# Substitutions in a minibinder against a STAS/SEC14 domain-containing protein

The binder covers a largely hydrophobic patch of helices and loops, with several charged side chains, on a STAS/SEC14 domain-containing protein from Candidatus Lokiarchaeota. The structures and binding effects described here, however plausible, are only computed predictions.

Target sequence: MYKIEKIGEFHFYLKVLGTFPPSVAERFIEDFNEKTNQLEKFSVIIDGLDFILLNLKSFEIILDFLKKNNERLVRSSYIVADNPVLNTEIQFLLDRAESPKRKLVNNFDEAKEWIGIEKIVIKKDQ

Starting binder sequence: SKEELERERKREFKRLKKLIRALKGTKKEKRRLIREGKIPKSQHIATLEVLEIHMEDVKEFFSDFVRKFGKEAPEEAEELKRMVEEVEAQ

A model of the two together, with the target as the first chain:
């Protein structure tokens, strides 16, 4: 399951929960593209605190999507719960996407700092 | 190029070893905490089920490496196989 929320002119908050199966990954990509197709550039915070697993098929779908958006991406930050296997999977994903603009961080403060939105309110009024 | 493919394979091999080691460490730690009574009894089944989910995921990543690189790097595929089998038997 996922949630996409616009939190600024070019900034998005993405919540990812559970196992994120291939059908959900495909719907996410369609939804994200629809929300961003008019934008030349964007930044994203990925909130994975309730995320359990990115299986191989979903991994490959998301990796392809990340690579296709590398030029349009300004920065992205990923927050993952204390789960060493999932952290390793996400780091593996980001390394394969081959972009220095994508970063695994430890908390929301670091996530907001990385994408440059310290002054933008997230989640309080949503 | 052939050089780019070789670099990709070496990176994937190292990453998969790191993934397998992360599962090995997590299995060992969670089983230790269960044995020591540091995880509530009501959570034991769910904890073990998450480990099995991760085990299946790691096996899928391993199978993918074999499909892509097994013919080119049979020694690397065999090493990863032994690592996966060790974690599964744990």

Helix 1 of the 90-residue binder lies along target Val85, Thr88 and Phe92, while helix 2 covers target Leu53, Leu56 and Phe59. Each step makes substitutions in the template, the best binder so far, beginning with this sequence.

## Step 1: Glu12Pro, Leu19Met and Lys68Asn

In helix 1, Glu12 touches target Phe92 and forms a salt bridge with target Arg96, while Leu19 meets target Thr88. Lys68, in helix 2, sits near the same arginine. Is this variant worse at binding than the template?

Result: Yes, it is predicted to be far worse. No reliable pose emerges. Proline may distort helix 1, but this step cannot separate the three substitutions.

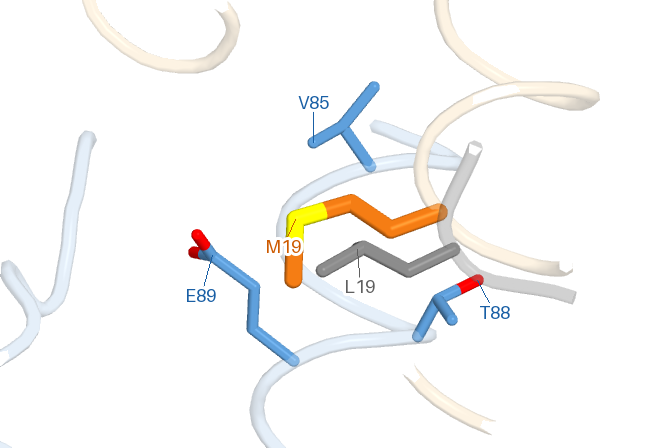
Leu19Met is laid onto the template's pose, with the old side chain gray, the new one orange, and target Val85, Thr88 and Glu89 blue. Throughout, dashed lines are the polar contacts of just the one model drawn; some don't hold up in repeat predictions, and the text doesn't count them.

## Step 2: Leu23Phe

Leu23, in helix 1, rests against target Val85. Should you prioritize Leu23Phe when choosing binders to make?

Result: No, predicted binding falls. The binder's placement becomes uncertain, perhaps because a rigid ring fits this spot poorly.

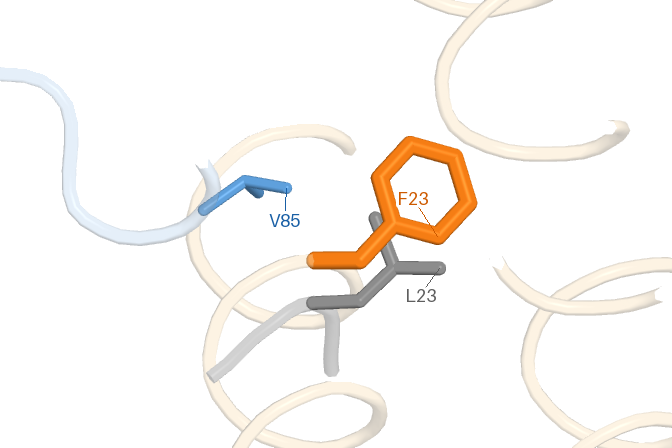
Leu23Phe is shown beside target Val85.

## Step 3: His54Arg

His54 reaches target Val85 from helix 2. Does His54Arg bring about stronger binding?

Result: No, modelled binding weakens greatly. There is no dependable pose to inspect, but a long, charged arginine may be hard to accommodate against this nonpolar surface.

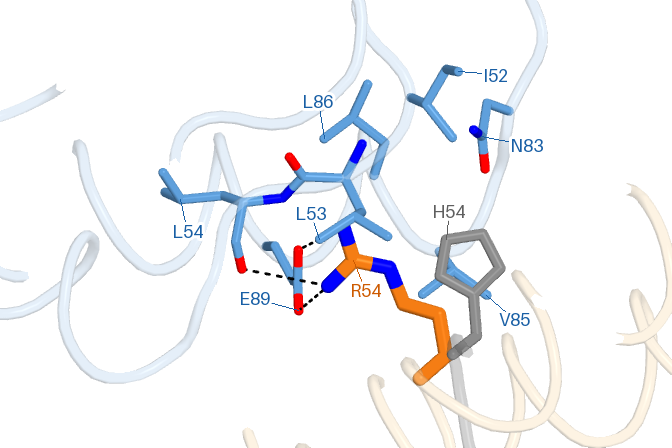
His54Arg is shown among target residues including Ile52, Leu53, Val85 and Glu89.

## Step 4: Glu12Pro

Here only binder Glu12 changes, the partner of target Phe92 and Arg96. Would Glu12Pro alone disrupt binding?

Result: Yes, severe disruption is predicted, with no trustworthy pose. Proline removes the negative charge and lacks the backbone NH that a helix uses for hydrogen bonding. This alone could account for step 1.

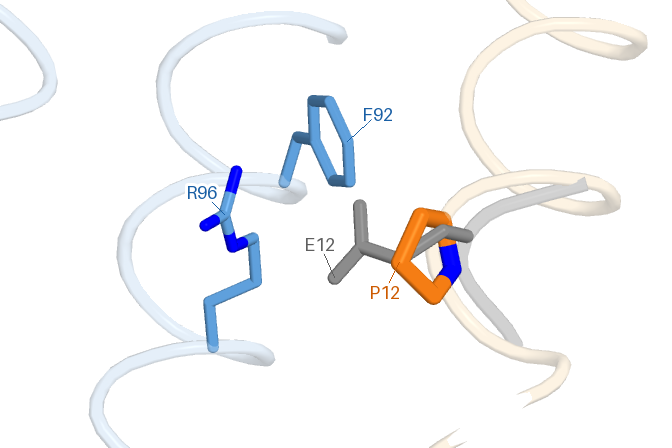
Glu12Pro is laid onto the template's pose near target Phe92 and Arg96.

## Step 5: Ala22Arg

Ala22, in helix 1, sets its methyl group against target Val85. Would you expect Ala22Arg to loosen the binder's hold?

Result: Yes, the predicted hold loosens sharply. The binder cannot be placed with confidence, and the likely reason is too little room for arginine.

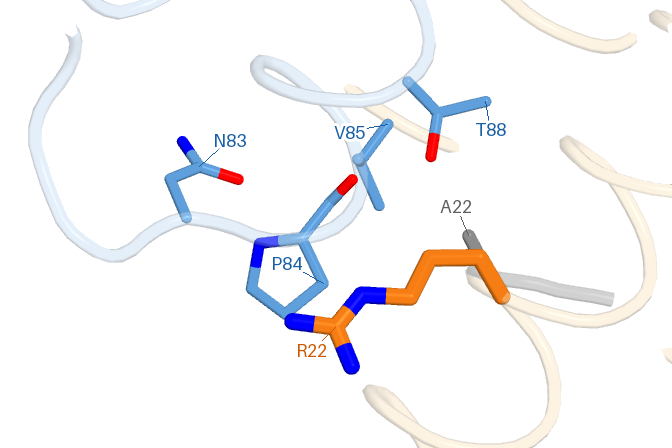
Ala22Arg is overlaid on the template's pose beside target Asn83, Pro84, Val85 and Thr88.

## Step 6: Lys18Ala, Leu19Ser and Thr26Ser

Along helix 1, Leu19 presses on target Thr88, Lys18 grazes that threonine, and Thr26 skims target Pro84 and Val85. Does this variant bind less well than the template?

Result: Yes, computed binding is far worse, and the pose is unresolved. Losing leucine's hydrophobic contact is a plausible cause, though the other substitutions may contribute.

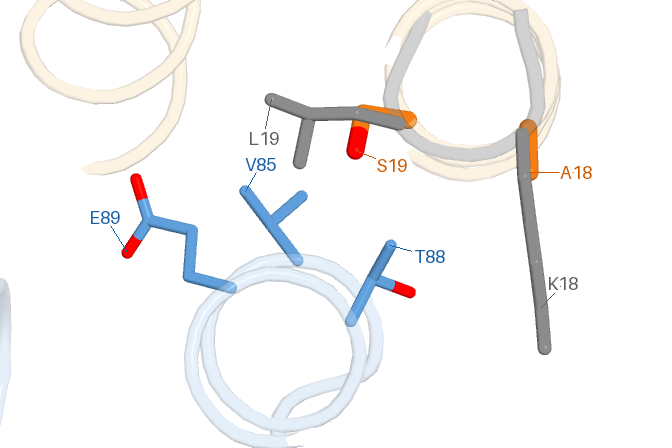
Leu19Ser and Lys18Ala are laid onto the template's pose near target Val85, Thr88 and Glu89.

## Step 7: Leu23Val

This substitution shortens binder Leu23, the neighbour of target Val85. Does Leu23Val deserve priority?

Result: No, predicted binding falls steeply, leaving no reliable pose. Valine has less reach and suits helices less well. Since phenylalanine also loses, the position seems to need leucine's shape as well as its hydrophobicity.

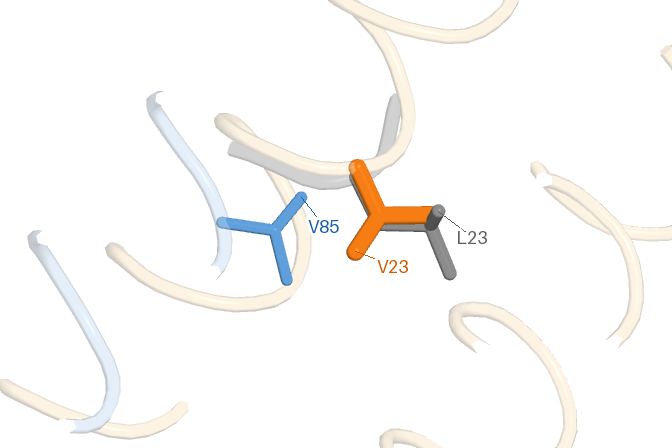
Leu23Val is shown next to target Val85.

## Step 8: Arg11His, Glu12Asp and Ile53Leu

In helix 1, Arg11 brushes target Glu98, and Glu12 engages target Phe92 and Arg96. In helix 2, Ile53 lies against target Leu53. Do these substitutions produce stronger binding?

Result: Yes, much stronger binding is predicted, and all three enter the template. The new residues make only glancing contacts: His11 with target Phe92, Asp12 with target Arg96, and binder Leu53 with target Thr19 and Leu53.

Elsewhere, binder Arg15 gains contact with target Phe59 and a salt bridge to target Glu89, while binder Phe61 leaves target Phe59 and Phe92. The benefit may come from this rearrangement, but no single substitution can be credited.

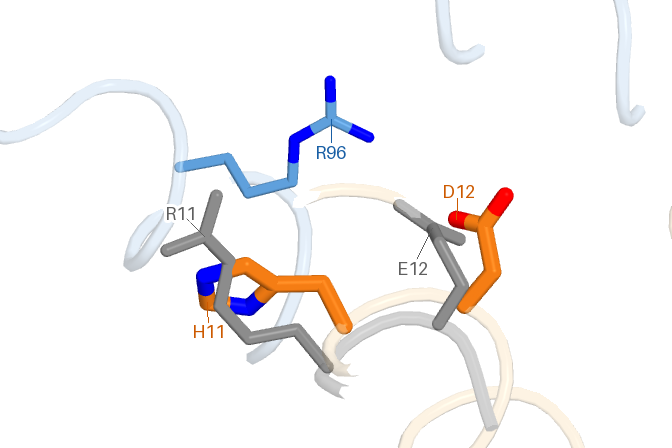
Glu12Asp and Arg11His appear near target Arg96, with the old binder laid onto the new pose.

## Step 9: Arg15Phe

Arg15, in helix 1, touches target Phe59 and Phe92 and pairs with target Glu89, but sits near the target's positive Arg96. Would Arg15Phe disrupt binding?

Result: No, it enhances predicted binding and joins the template. Phe15 nestles against target Thr88, Glu89 and Phe92. The pose shifts, and binder Asp12 gains a salt bridge with target Arg96. Aromatic packing and relief of repulsion probably outweigh the lost pairing with Glu89.

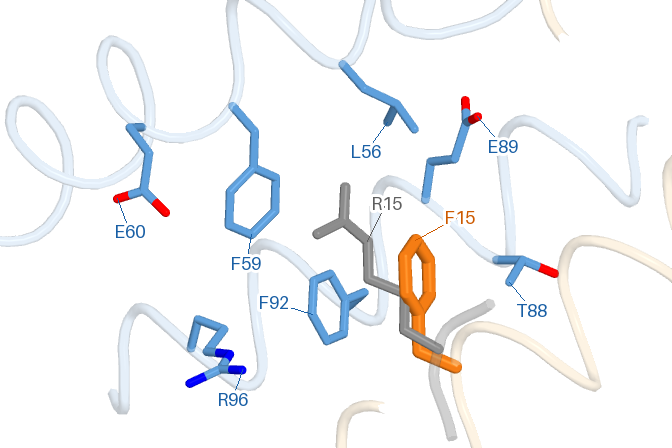
Arg15Phe is shown with target residues including Phe59, Thr88, Glu89, Phe92 and Arg96.

## Step 10: Phe15Leu, Thr47Ser and Glu60Asp

Binder Phe15 contacts target Thr88, Glu89 and Phe92. In helix 2, Thr47 has no steady partner, and Glu60 forms a salt bridge with target Lys57. Would you expect these substitutions to loosen the hold?

Result: Yes, the modelled hold loosens. In a shifted pose, Leu15 meets target Phe59 and Phe92, while binder Ser47 and Asp60 make no lasting contact. The salt bridges to target Lys57 and Arg96 disappear. Either the missing ring or the shorter acid could be responsible, and Thr47Ser cannot be excluded.

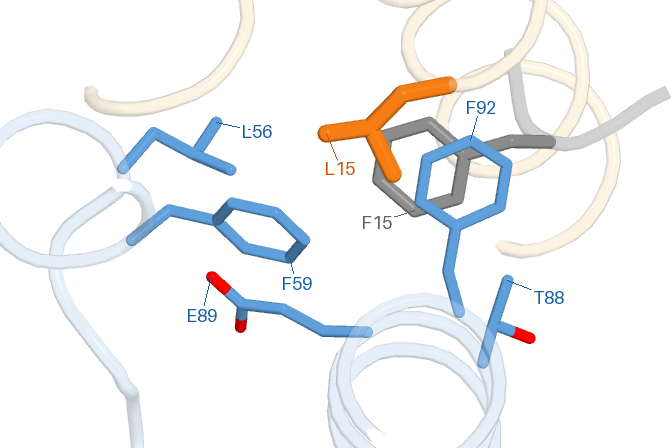
Phe15Leu is shown with target Leu56, Phe59, Thr88, Glu89 and Phe92.

## Step 11: Asp57Gln

Asp57, in helix 2, touches target Leu56 and forms a salt bridge with target Lys57. Does Asp57Gln strengthen binding?

Result: No, predicted binding roughly matches the template, which keeps Asp57. As the pose shifts, Gln57 contacts target Leu53 and Asn55, and hydrogen-bonds to target Glu89 and the backbone of target Leu54 and Leu56. These bonds may only repay the lost salt bridge and the cost of shedding water.

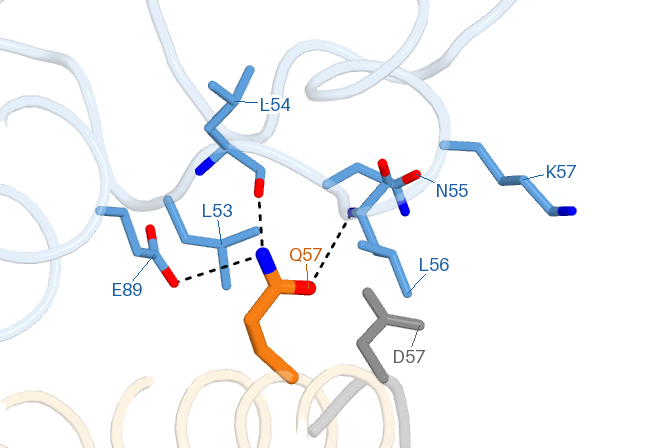
Asp57Gln is shown beside target Leu53 through Lys57 and Glu89.

## Step 12: Val50Phe

Val50, in helix 2, leans on Leu53 in a target loop. Should you put Val50Phe forward for making?

Result: No, expected binding falls. Phe50 contacts target Ile52 instead, suggesting that the larger ring cannot reproduce valine's fit against the loop.

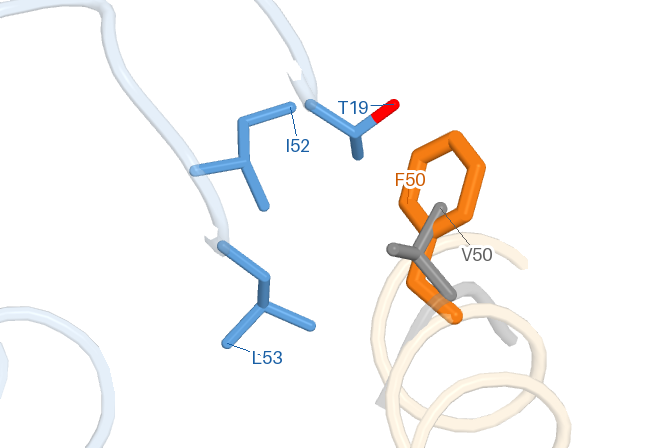
Val50Phe is shown near target Thr19, Ile52 and Leu53.

## Step 13: Arg31Leu

Arg31, in helix 1, makes no consistent contact with the target. Would Arg31Leu disturb binding?

Result: No, computed binding improves, and Leu31 is carried forward. It has no steady target contact either, but the pose shifts. Binder Leu19 and His54 now reach target Val85, and His54 hydrogen-bonds to the backbone of target Ile52, while binder Val50 leaves target Leu53. The effect appears indirect, and the contacts do not explain how it arises.

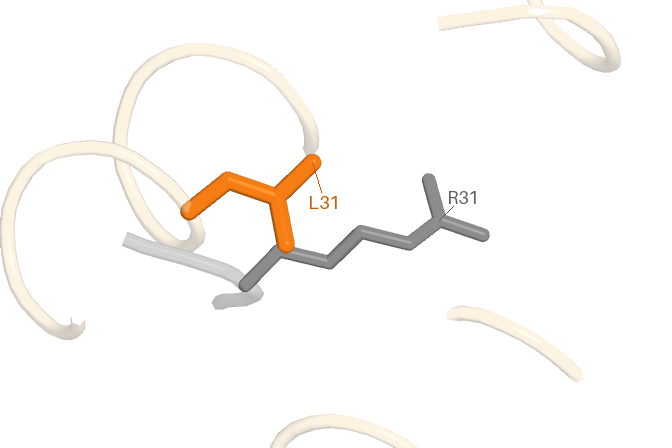
Arg31Leu is shown with no target residue close enough to draw.

## Step 14: Asp57Asn

In the current template, binder Asp57 rests on target Leu53, near the negative charge of target Glu89. Would you expect Asp57Asn to weaken the hold?

Result: No, the predicted hold is about the same, and Asp57 stays. Asn57 touches target Leu53 and Asn55 and hydrogen-bonds to target Glu89 and the backbone of target Leu54. However, binder His54 loses its backbone hydrogen bond, so gains and losses may cancel.

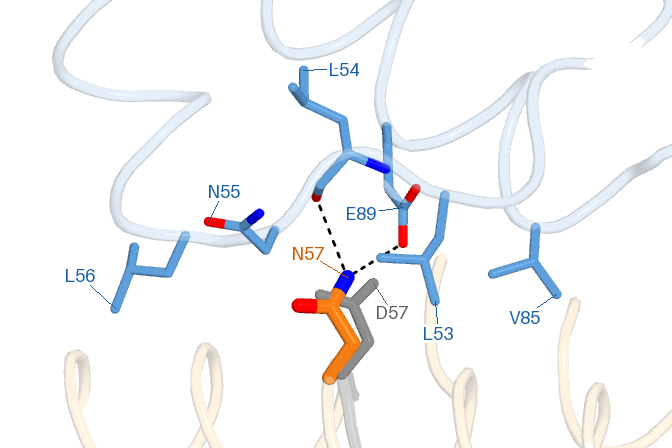
Asp57Asn is shown with target Leu53 through Leu56, Val85 and Glu89.

## Step 15: Phe61Leu

Phe61, in helix 2, spans target Asn55, Leu56 and Phe59. Is the Phe61Leu variant a poorer binder than the template?

Result: Yes, it is predicted to be far poorer. Leu61 reaches only target Leu56, and the binder also loses its salt bridge to target Arg96 and its hydrogen bond to target Ile52. The broad ring probably helps seat both helices.

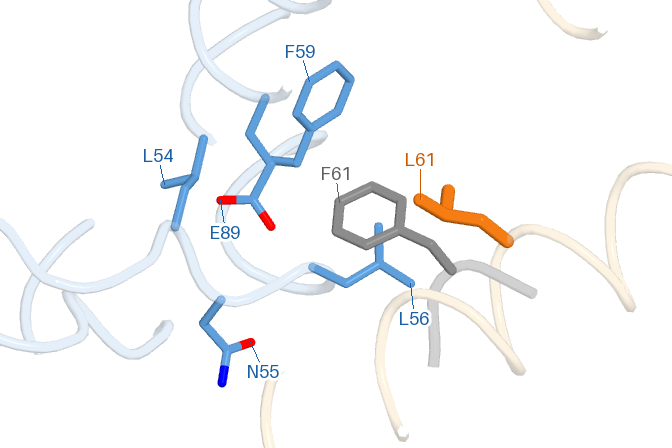
Phe61Leu is shown with target Leu54, Asn55, Leu56, Phe59 and Glu89.

## Step 16: Leu19Phe, Leu53Ile and Phe61Glu

Binder Leu19 fits against target Val85, Thr88 and Glu89, and binder Leu53 grazes target Thr19 and Leu53. Binder Phe61 covers target Asn55, Leu56 and Phe59. Should you prioritize this combination?

Result: No, predicted binding falls sharply. Phe19 retains only target Glu89, while Ile53 settles on target Leu53. Glu61 touches target Leu56 and brings a like charge near target Glu60. Given step 15, losing the Phe61 ring is a likely contributor, though the substitutions are not separated here.

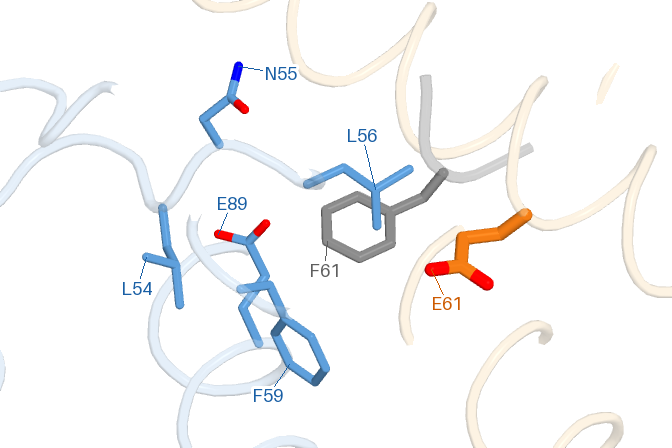
Phe61Glu is shown with target Leu54, Asn55, Leu56, Phe59 and Glu89.

## The resulting design and what the target wants

The best design comes from step 13 and carries Arg11His, Glu12Asp, Arg15Phe, Arg31Leu and Ile53Leu. It is predicted to bind far better than the start, with a confidently modelled interface.

Final binder sequence: SKEELERERKHDFKFLKKLIRALKGTKKEKLRLIREGKIPKSQHIATLEVLELHMEDVKEFFSDFVRKFGKEAPEEAEELKRMVEEVEAQ

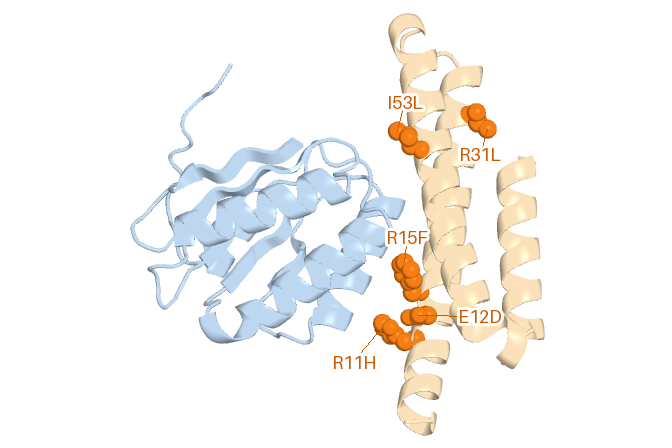
The whole complex shows the target in pale blue and the binder in pale orange, with side chains that differ from the start as orange spheres.

On binder helix 1, the predictions favor an aromatic ring at position 15 against target Thr88 and Phe92, with leucines at 19 and 23 and a small alanine at 22 around target Val85. Binder His11 and the acidic Asp12 engage target Arg96, although their individual benefits are untested. Away from the interface, leucine is preferred to arginine at 31.

On helix 2, they favor histidine at 54 by the backbone of target Ile52, phenylalanine at 61 across target Asn55, Leu56 and Phe59, and valine over phenylalanine at 50. Position 57 accepts aspartate, asparagine or glutamine, with no clear reward for extra hydrogen bonds.

The predictions argue against proline at binder position 12, arginine at 22 or 54, valine or phenylalanine at 23, and giving up the ring at 61.